Q: The target is a DUF192 domain-containing protein from Bacilli, possibly a single domain of it: MSGVHFFVGGEILIATLSHSENVIAKNVKKAYSFPKRLRGLLFTKSLDPHSGIHIKPCRSVHTYFMKYPIDIVYLDKQNRIVGLEHFVSPGKRGLHFESAYSVLELAAGRIEELGLQEGQPINIKPKGEKAS

The starting antibody Fv, numbered sequentially along each chain, is: VH: DVQLQESGPSLVKPSQTLSLTCSVTGDPSRKRALSWIRKFPGNRLEYMGYVYNKRNIYYNPSLKSRISITRDTSKNQYYLDLNSVTTEDTATYYCANLTFRYWGQGTLVTVSA VL: DIVLTQSPATLSVTPGNSVSLSCRASQSVDQYLHWYQQKSHESPRLLIKAASQRASGIPSRFSGSGSGTDFTLSINSVETEDFGMYFCQQSLSRPFTFGGGTKLEIK

A model of the two together, with the target as the first chain:
Amino acid sequence: MSGVHFFVGGEILIATLSHSENVIAKNVKKAYSFPKRLRGLLFTKSLDPHSGIHIKPCRSVHTYFMKYPIDIVYLDKQNRIVGLEHFVSPGKRGLHFESAYSVLELAAGRIEELGLQEGQPINIKPKGEKAS
Amino acid sequence: DVQLQESGPSLVKPSQTLSLTCSVTGDPSRKRALSWIRKFPGNRLEYMGYVYNKRNIYYNPSLKSRISITRDTSKNQYYLDLNSVTTEDTATYYCANLTFRYWGQGTLVTVSA
Amino acid sequence: DIVLTQSPATLSVTPGNSVSLSCRASQSVDQYLHWYQQKSHESPRLLIKAASQRASGIPSRFSGSGSGTDFTLSINSVETEDFGMYFCQQSLSRPFTFGGGTKLEIK
Repeated sequence: MSGVHFFVGGEILIATLSHSENVIAKNVKKAYSFPKRLRGLLFTKSLDPHSGIHIKPCRSVHTYFMKYPIDIVYLDKQNRIVGLEHFVSPGKRGLHFESAYSVLELAAGRIEELGLQEGQPINIKPKGEKAS
Repeated sequence: DVQLQESGPSLVKPSQTLSLTCSVTGDPSRKRALSWIRKFPGNRLEYMGYVYNKRNIYYNPSLKSRISITRDTSKNQYYLDLNSVTTEDTATYYCANLTFRYWGQGTLVTVSA
Repeated sequence: DIVLTQSPATLSVTPGNSVSLSCRASQSVDQYLHWYQQKSHESPRLLIKAASQRASGIPSRFSGSGSGTDFTLSINSVETEDFGMYFCQQSLSRPFTFGGGTKLEIK
């Protein structure tokens, strides 16, 4: 299933904390195809506080060729947080987590602002669906 | 509200280890990342580093051989150890959250013979 | 390390007048530049985040502008409680660094 299914309906996602439904990011790009996973946020100028990118499958990322810092949230197959990296500068290699299956990249400072912690479950759904 | 307070000795002799504690109250999660910052005489601020957990720690390279930042989650306390101090380490030491929105009151540490 | 240079070092002003404080970065920090106020015997207080966004509870007389290497903190109609030190800080690259500060004092 190539690019056609990639663009059907849900290209933009919303991420929320499962228990509180507090919004993590309203405008999350879907990066599930190989080209999108490679591209990520490269060469973008900035990332506003409500934007992000969900990269799946993915266990580790890097910030080479990035222009701004980011926060990195590592998720398992059940979308539970298994790792966090705060304020990762451009030009760095991210950590590797064996249980990670996908990565949610957020604007720098969002992990602290939202109080995200390992073990928390996250809902990631097409924009327009509010309940998990 | 989250409140931070530094504690420790106000006087340390050269070559000794400076050890400070940051106590956090009003944070029921007890799992925040925590930074240390110091302000020298003359108002120069220096970011020292932070701790989140054993795999996510950062130390300013200027201090990396001398600094250790640790935490005790059960007490909701964070610790700064700075080894082999000199008089140039005389400063007011602050703890703060990672985005510097919440700061402790600061504690002056003088390094003197 | 990214060096932040603040000017002037000291700024004397009569309450009611407006001032601008400058912060210049040794390399681009994009919009990852923040401003803090520190009064005597107090901890730093976040005023402006991300170059231009006022922090919660900060009066509208404070505003920030700039991007890249040149940033300005403006205080419109200075009040007596505004006197103290002002610092800029960058969060683009670790270690995070602070400017040397500008002292705002009564003329």

A: Every structure and binding outcome here comes from computation rather than experiment.

Q: Heavy Arg32 forms a salt bridge with target Glu112, and light Phe96 rests against target Phe87. In what direction, if any, does heavy Arg32Tyr + light Phe96Trp move binding?

A: Upward, by prediction, and this becomes the working design. Heavy Tyr32 only grazes Glu112, while light Trp96 still meets Phe87. Heavy Arg30 takes over the Glu112 salt bridge, and heavy Lys31 gains one with target Glu118. That rearrangement may help, but neither substitution can be credited alone.

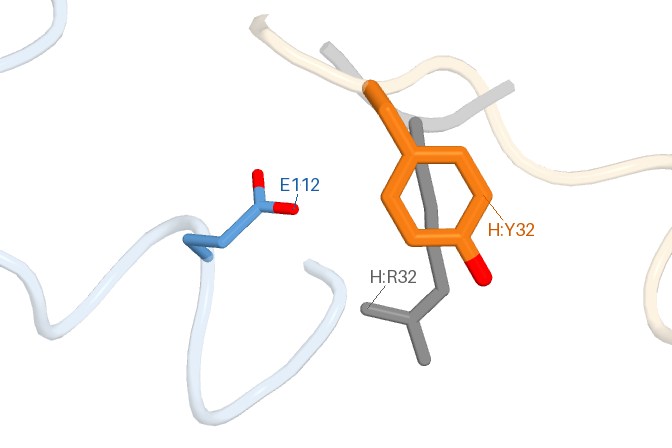
Heavy Arg32Tyr beside target Glu112, with the old side chain gray, the new one orange and the target blue. Each close-up shows one of several predicted models, with close polar atoms joined by dashes; the text goes by what most predictions agree on, which may be fewer bonds.

Q: Heavy Tyr52 contacts target His86 and hydrogen-bonds to Glu118. Heavy Arg55 lies against target Leu95 and Phe97 and bonds to the His96 backbone. Does heavy Tyr52Asn + Arg55Glu favour binding or disfavour it?

A: It strongly disfavours predicted binding, and no reliable bound arrangement emerges. Losing a ring and reversing a charge may both contribute.

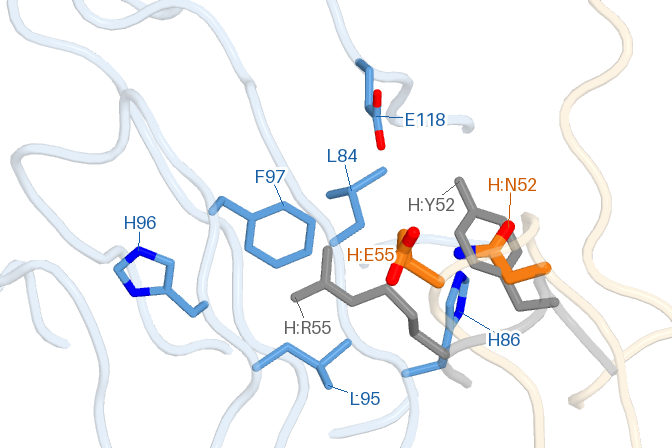
Heavy Tyr52Asn + Arg55Glu near target His86, Leu95, His96, Phe97 and Glu118.

Q: Light Asp30 skims target Lys45 and Ser46. Does light Asp30Asn retain less affinity than the working design?

A: No, it is predicted to hold more, and it is kept. Light Asn30 just brushes Lys45. Heavy Asn56 gains contact with target His86, while heavy Arg55 loses its backbone bond. These shifts offer no clear explanation.

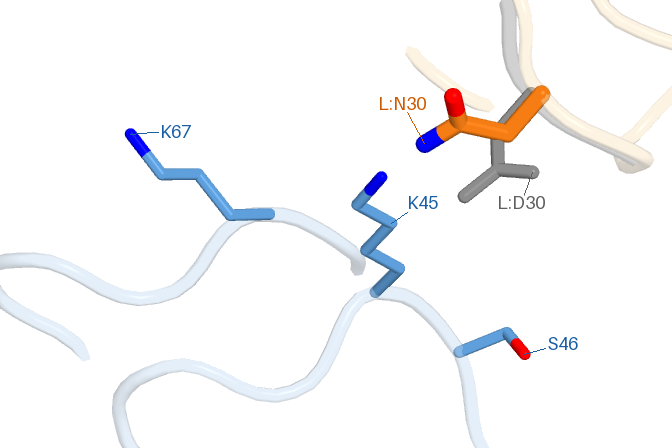
Light Asp30Asn near target Lys45, Ser46 and Lys67.

Q: Light Asn30 hardly reaches target Lys45, and light Arg94 hydrogen-bonds to the target Phe87 backbone. Does light Asn30Tyr + Arg94Asp reduce the hold?

A: Yes, the modelled hold is reduced, so the pair is dropped. Light Tyr30 meets target Lys67, and light Asp94 bonds to target Ser89 and pairs with Lys92. However, heavy Arg55 and Asn56 lose packing on target Leu95 and His86, which may outweigh those gains.

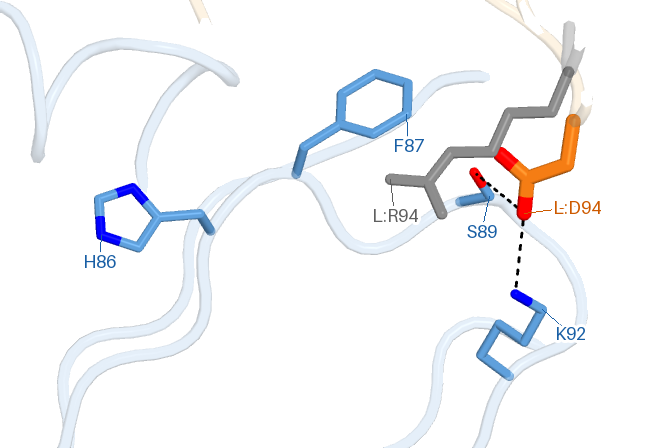
Light Arg94Asp near target Phe87, Ser89 and Lys92.

Q: Heavy Lys31 bonds through its backbone to target Gln117 and forms a salt bridge with Glu118. Heavy Tyr50 bonds to the target His86 backbone. Which way does heavy Lys31Asn + Tyr50Thr move binding?

A: Far downward in the prediction, with no dependable placement on the target. Asparagine has no charge for the salt bridge, and threonine is probably too short to reach His86. Either could matter.

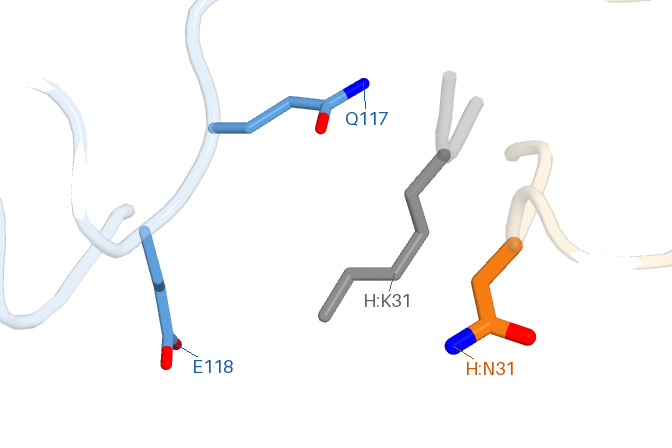
Heavy Lys31Asn near target Gln117 and Glu118.

Q: Heavy Arg30 grips target Glu112 by both side chain and backbone and touches Gly115, while heavy Tyr32 grazes Glu112. Is binding favoured or disfavoured by heavy Arg30Ser + Tyr32Pro?

A: It is predicted to be heavily disfavoured. Heavy Ser30 makes no lasting contact, Pro32 barely reaches Glu112, and heavy Lys31 loses its bond to target Gln117. The missing salt bridge is a likely cost, though proline may also distort the loop.

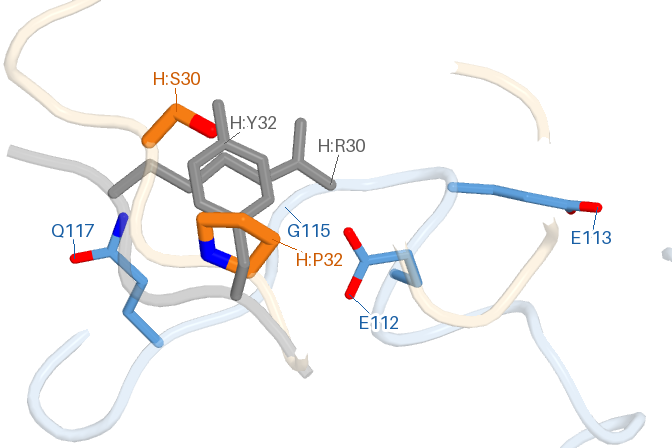
Heavy Arg30Ser + Tyr32Pro near target Glu112, Gly115 and Gln117.

Q: Heavy Ser29 only brushes target Gln117. Does heavy Ser29Gly retain less affinity?

A: No, expected affinity is about the same, and the working design keeps serine. Glycine brushes Gln117 too, suggesting the hydroxyl contributes little.

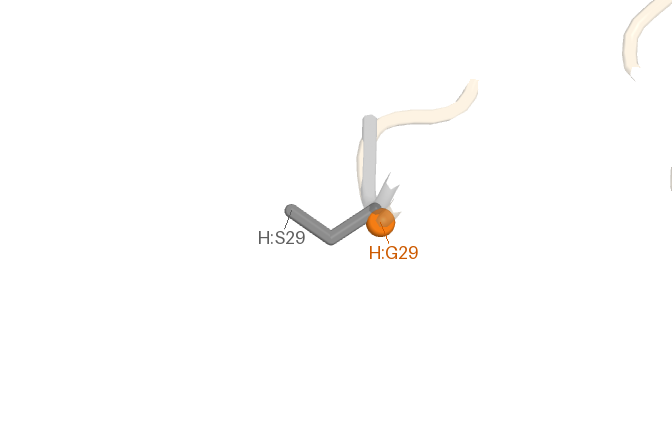
Heavy Ser29Gly, with no target residue close enough to draw.

Q: Heavy Ala33 sits against target His86 and bonds through its backbone to Glu112. Heavy Asn56 contacts target Glu85 and His86, bonding to the latter's backbone. Does heavy Ala33Ser + Asn56Lys loosen the hold?

A: Yes, the predicted hold is far weaker, and the complex has no trustworthy geometry. A long lysine may fit poorly beside His86, or serine may disturb a snug contact.

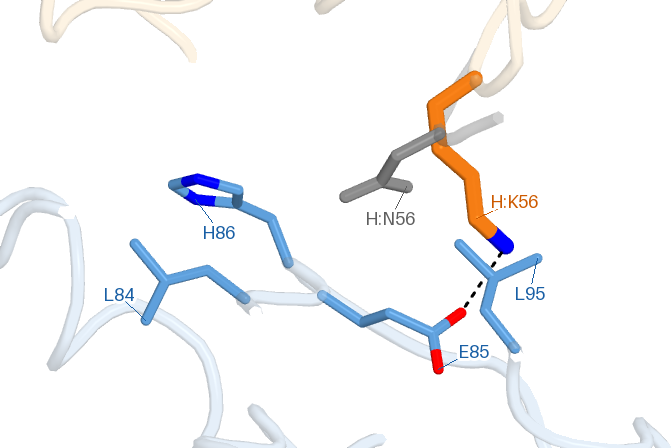
Heavy Asn56Lys near target Leu84, Glu85, His86 and Leu95.

Q: Heavy Arg55 lies against target Leu95 and Phe97, and light Gln31 skims target Ser46. Where does heavy Arg55Tyr + light Gln31Tyr take binding?

A: Downward, as computed, so neither is kept. Light Tyr31 meets Ser46 and bonds to the target Leu47 backbone. Heavy Tyr55 keeps Leu95 but loses Phe97, and heavy Asn56 stops packing on target His86. Extra light-chain contacts again seem unable to offset heavy-chain losses.

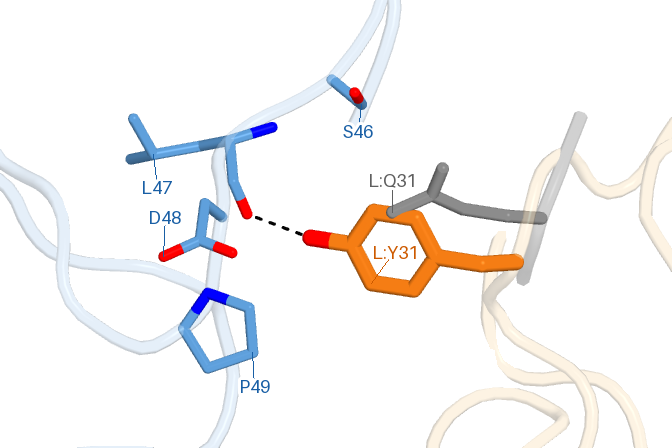
Light Gln31Tyr near target Ser46, Leu47 and Pro49.

Q: Heavy Tyr52 packs against target Leu84 and His86 and hydrogen-bonds to Glu118. Does heavy Tyr52Arg favour binding or disfavour it?

A: The model strongly disfavours it. Arginine forms a salt bridge with Glu118 and bonds to His86 and the target Leu116 backbone. Yet the ring's packing disappears, and heavy Ala33 and Tyr50 lose their bonds to target Glu112 and His86. The ring's shape apparently matters more than charge pairing.

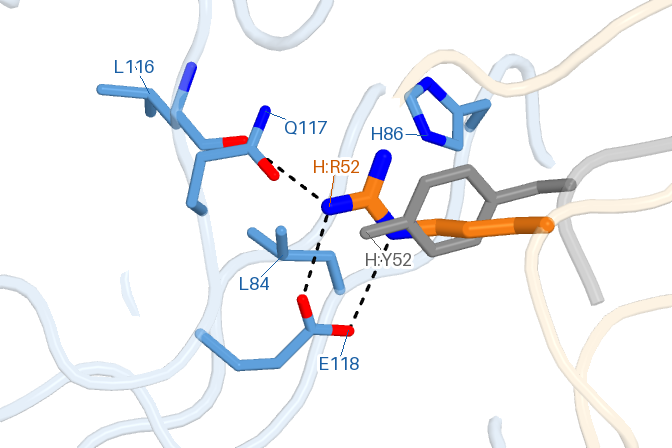
Heavy Tyr52Arg among target Leu84, His86, Leu116 and Glu118.

Q: Light Leu92 rests on target Tyr68. Is less affinity retained with light Leu92Phe?

A: No, predicted affinity is essentially level, and leucine stays. Phenylalanine touches target Pro69 as well as Tyr68, so either hydrophobic side chain seems to serve.

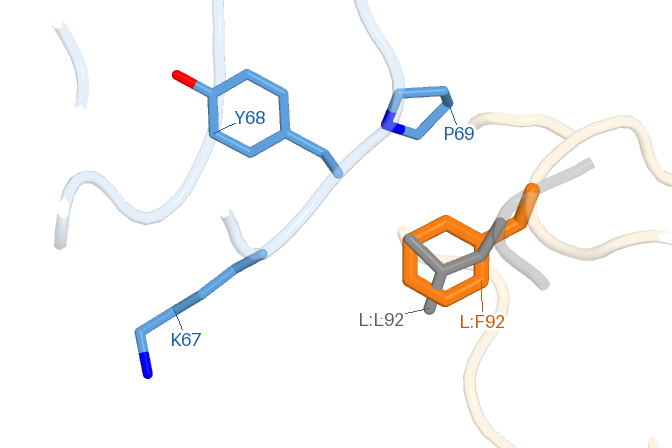
Light Leu92Phe near target Tyr68 and Pro69.

Q: Heavy Tyr32 has only glancing contact with target Glu112. Does heavy Tyr32Asn reduce the hold?

A: Yes, the computed hold weakens, and tyrosine stays. Heavy Asn32 has no stable contact. The backbones of heavy Leu98 and Thr99 gain bonds to Glu112, but heavy Arg30 lets go of it and of target Gly115. The ring may therefore help position Arg30.

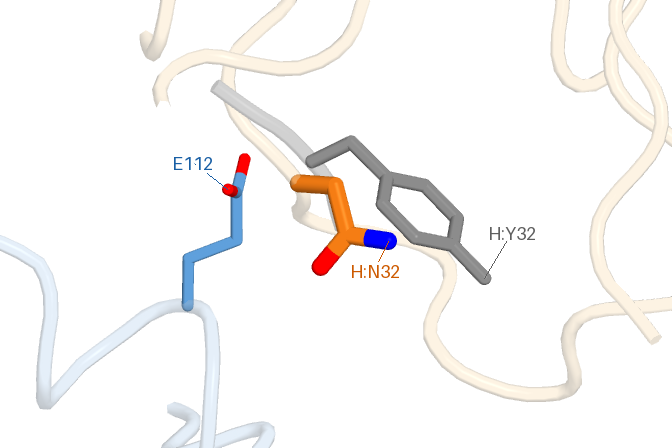
Heavy Tyr32Asn near target Glu112.

Q: Heavy Tyr52 contacts target Leu84, His86 and Glu118, and heavy Leu98 packs against target His86 and Phe87. In what direction does heavy Tyr52Glu + Leu98Phe move binding?

A: Steeply downward, by prediction, leaving no convincing bound structure. Glutamate removes the ring and could repel Glu118, while phenylalanine might crowd His86 and Phe87. Their effects cannot be separated.

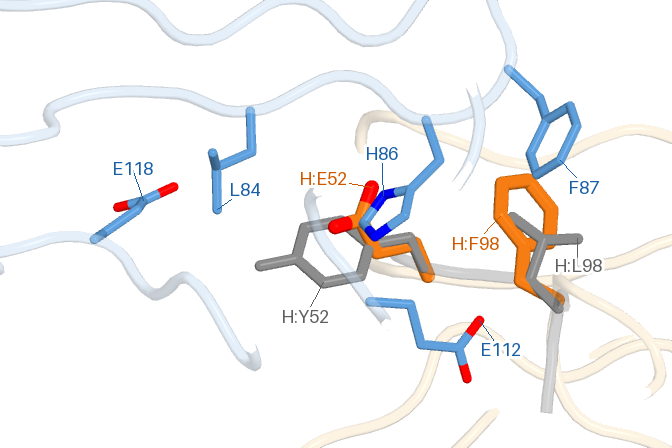
Heavy Tyr52Glu + Leu98Phe near target Leu84, His86, Phe87 and Glu118.

Q: With heavy Leu98 against target His86 and Phe87, does heavy Leu98Ala favour binding or disfavour it?

A: It favours predicted binding and enters the working design. Alanine keeps only the Phe87 contact, but heavy Tyr50 now packs on Phe87 and heavy Tyr32 on target Glu112. A smaller side chain probably lets these rings settle closer.

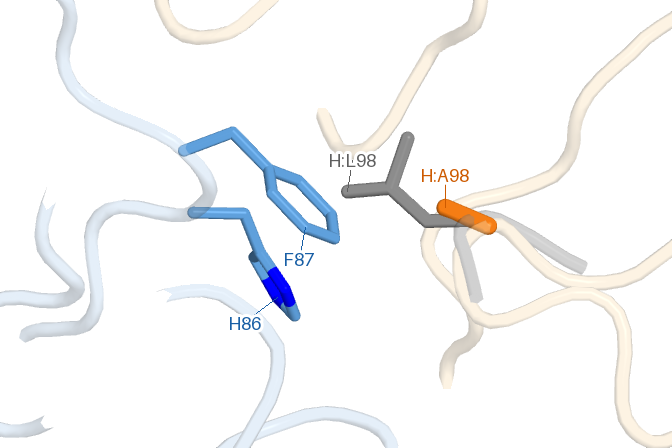
Heavy Leu98Ala beside target His86 and Phe87.

Q: Heavy Asn56 contacts target Glu85 and His86, bonding to the His86 backbone, while heavy Ile57 makes no consistent contact. Does heavy Asn56Asp + Ile57Leu retain less affinity?

A: No, it is expected to hold more, and both are carried forward. Heavy Asp56 keeps those contacts and adds a hydrogen bond to the His86 side chain, while Leu57 stays off the target. Heavy Tyr50 and Tyr52 gain packing on His86 and target Glu118, though light Arg94 loses a bond to target Ser89. Aspartate suits a histidine partner, but its contribution is not isolated.

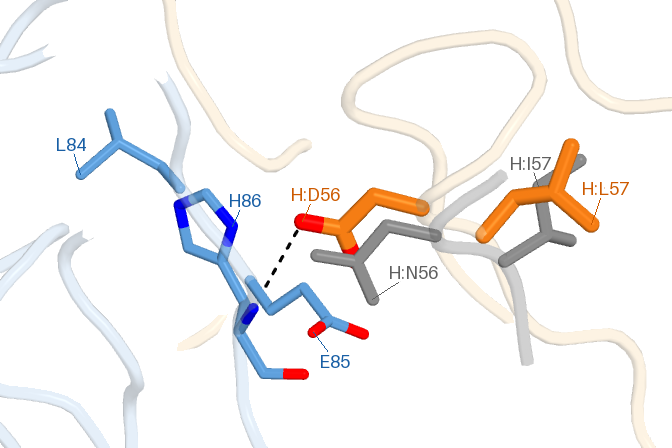
Heavy Asn56Asp + Ile57Leu near target Leu84, Glu85 and His86.

Q: Heavy Tyr52 now packs against target Leu84, His86 and Glu118, still bonding to Glu118. Does heavy Tyr52Gln reduce the hold?

A: Yes, the predicted hold falls sharply, and tyrosine remains. Glutamine touches only His86. As with arginine, heavy Ala33 and Tyr50 lose their hydrogen bonds, suggesting that the ring also supports its neighbours.

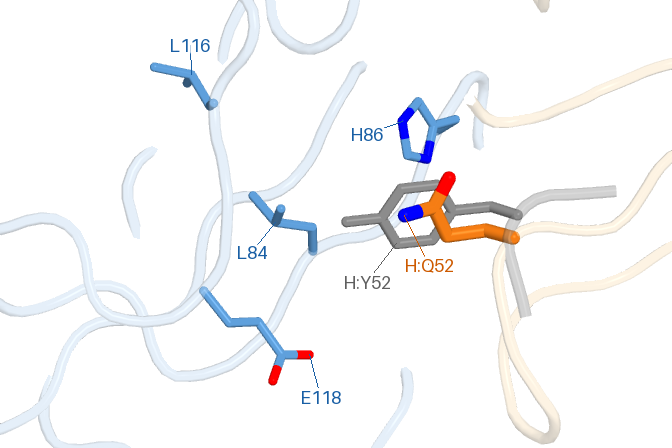
Heavy Tyr52Gln near target Leu84, His86 and Glu118.

Q: Which design is best overall?

A: It carries heavy Arg32Tyr + Asn56Asp + Ile57Leu + Leu98Ala and light Asp30Asn + Phe96Trp. It is predicted to bind far better than the start, with a confidently modelled interface.

Its sequence is: VH: DVQLQESGPSLVKPSQTLSLTCSVTGDPSRKYALSWIRKFPGNRLEYMGYVYNKRDLYYNPSLKSRISITRDTSKNQYYLDLNSVTTEDTATYYCANATFRYWGQGTLVTVSA VL: DIVLTQSPATLSVTPGNSVSLSCRASQSVNQYLHWYQQKSHESPRLLIKAASQRASGIPSRFSGSGSGTDFTLSINSVETEDFGMYFCQQSLSRPWTFGGGTKLEIK

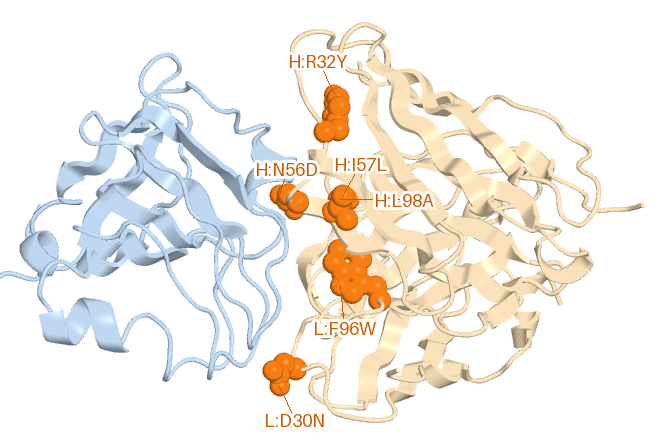
The whole final complex, with the target pale blue, the binder pale orange and side chains that differ from the start as orange spheres.

Q: What does this target want from a binder?

A: The predictions favour a close fit around target His86 and Phe87, flanked by polar contacts to Glu112 and Glu118. The clearest preference is tyrosine at heavy 52, whose ring covers target Leu84 and His86 while it bonds to Glu118. Heavy Ala33, Tyr50 and Asp56 also surround His86, and a small side chain at heavy 98 joins light Trp96 against Phe87.

At target Glu112, the models favour a positive heavy Arg30, apparently supported by the ring of heavy Tyr32, alongside heavy Asn97 and Thr99. Heavy Arg55 spans target Leu95 and Phe97. Light Tyr32 and a hydrophobic light 92 cover target Tyr68, and neutral asparagine is preferred over aspartate at light 30.

The predictions argue against giving up either tyrosine at heavy 32 or 52. Less certainly, since these changes come in pairs, they discourage bulk at heavy 56 or 98, shortening heavy Arg30, Lys31 or Tyr50, and replacing heavy Arg55. New salt bridges or peripheral contacts appear not to repay a looser fit around target His86.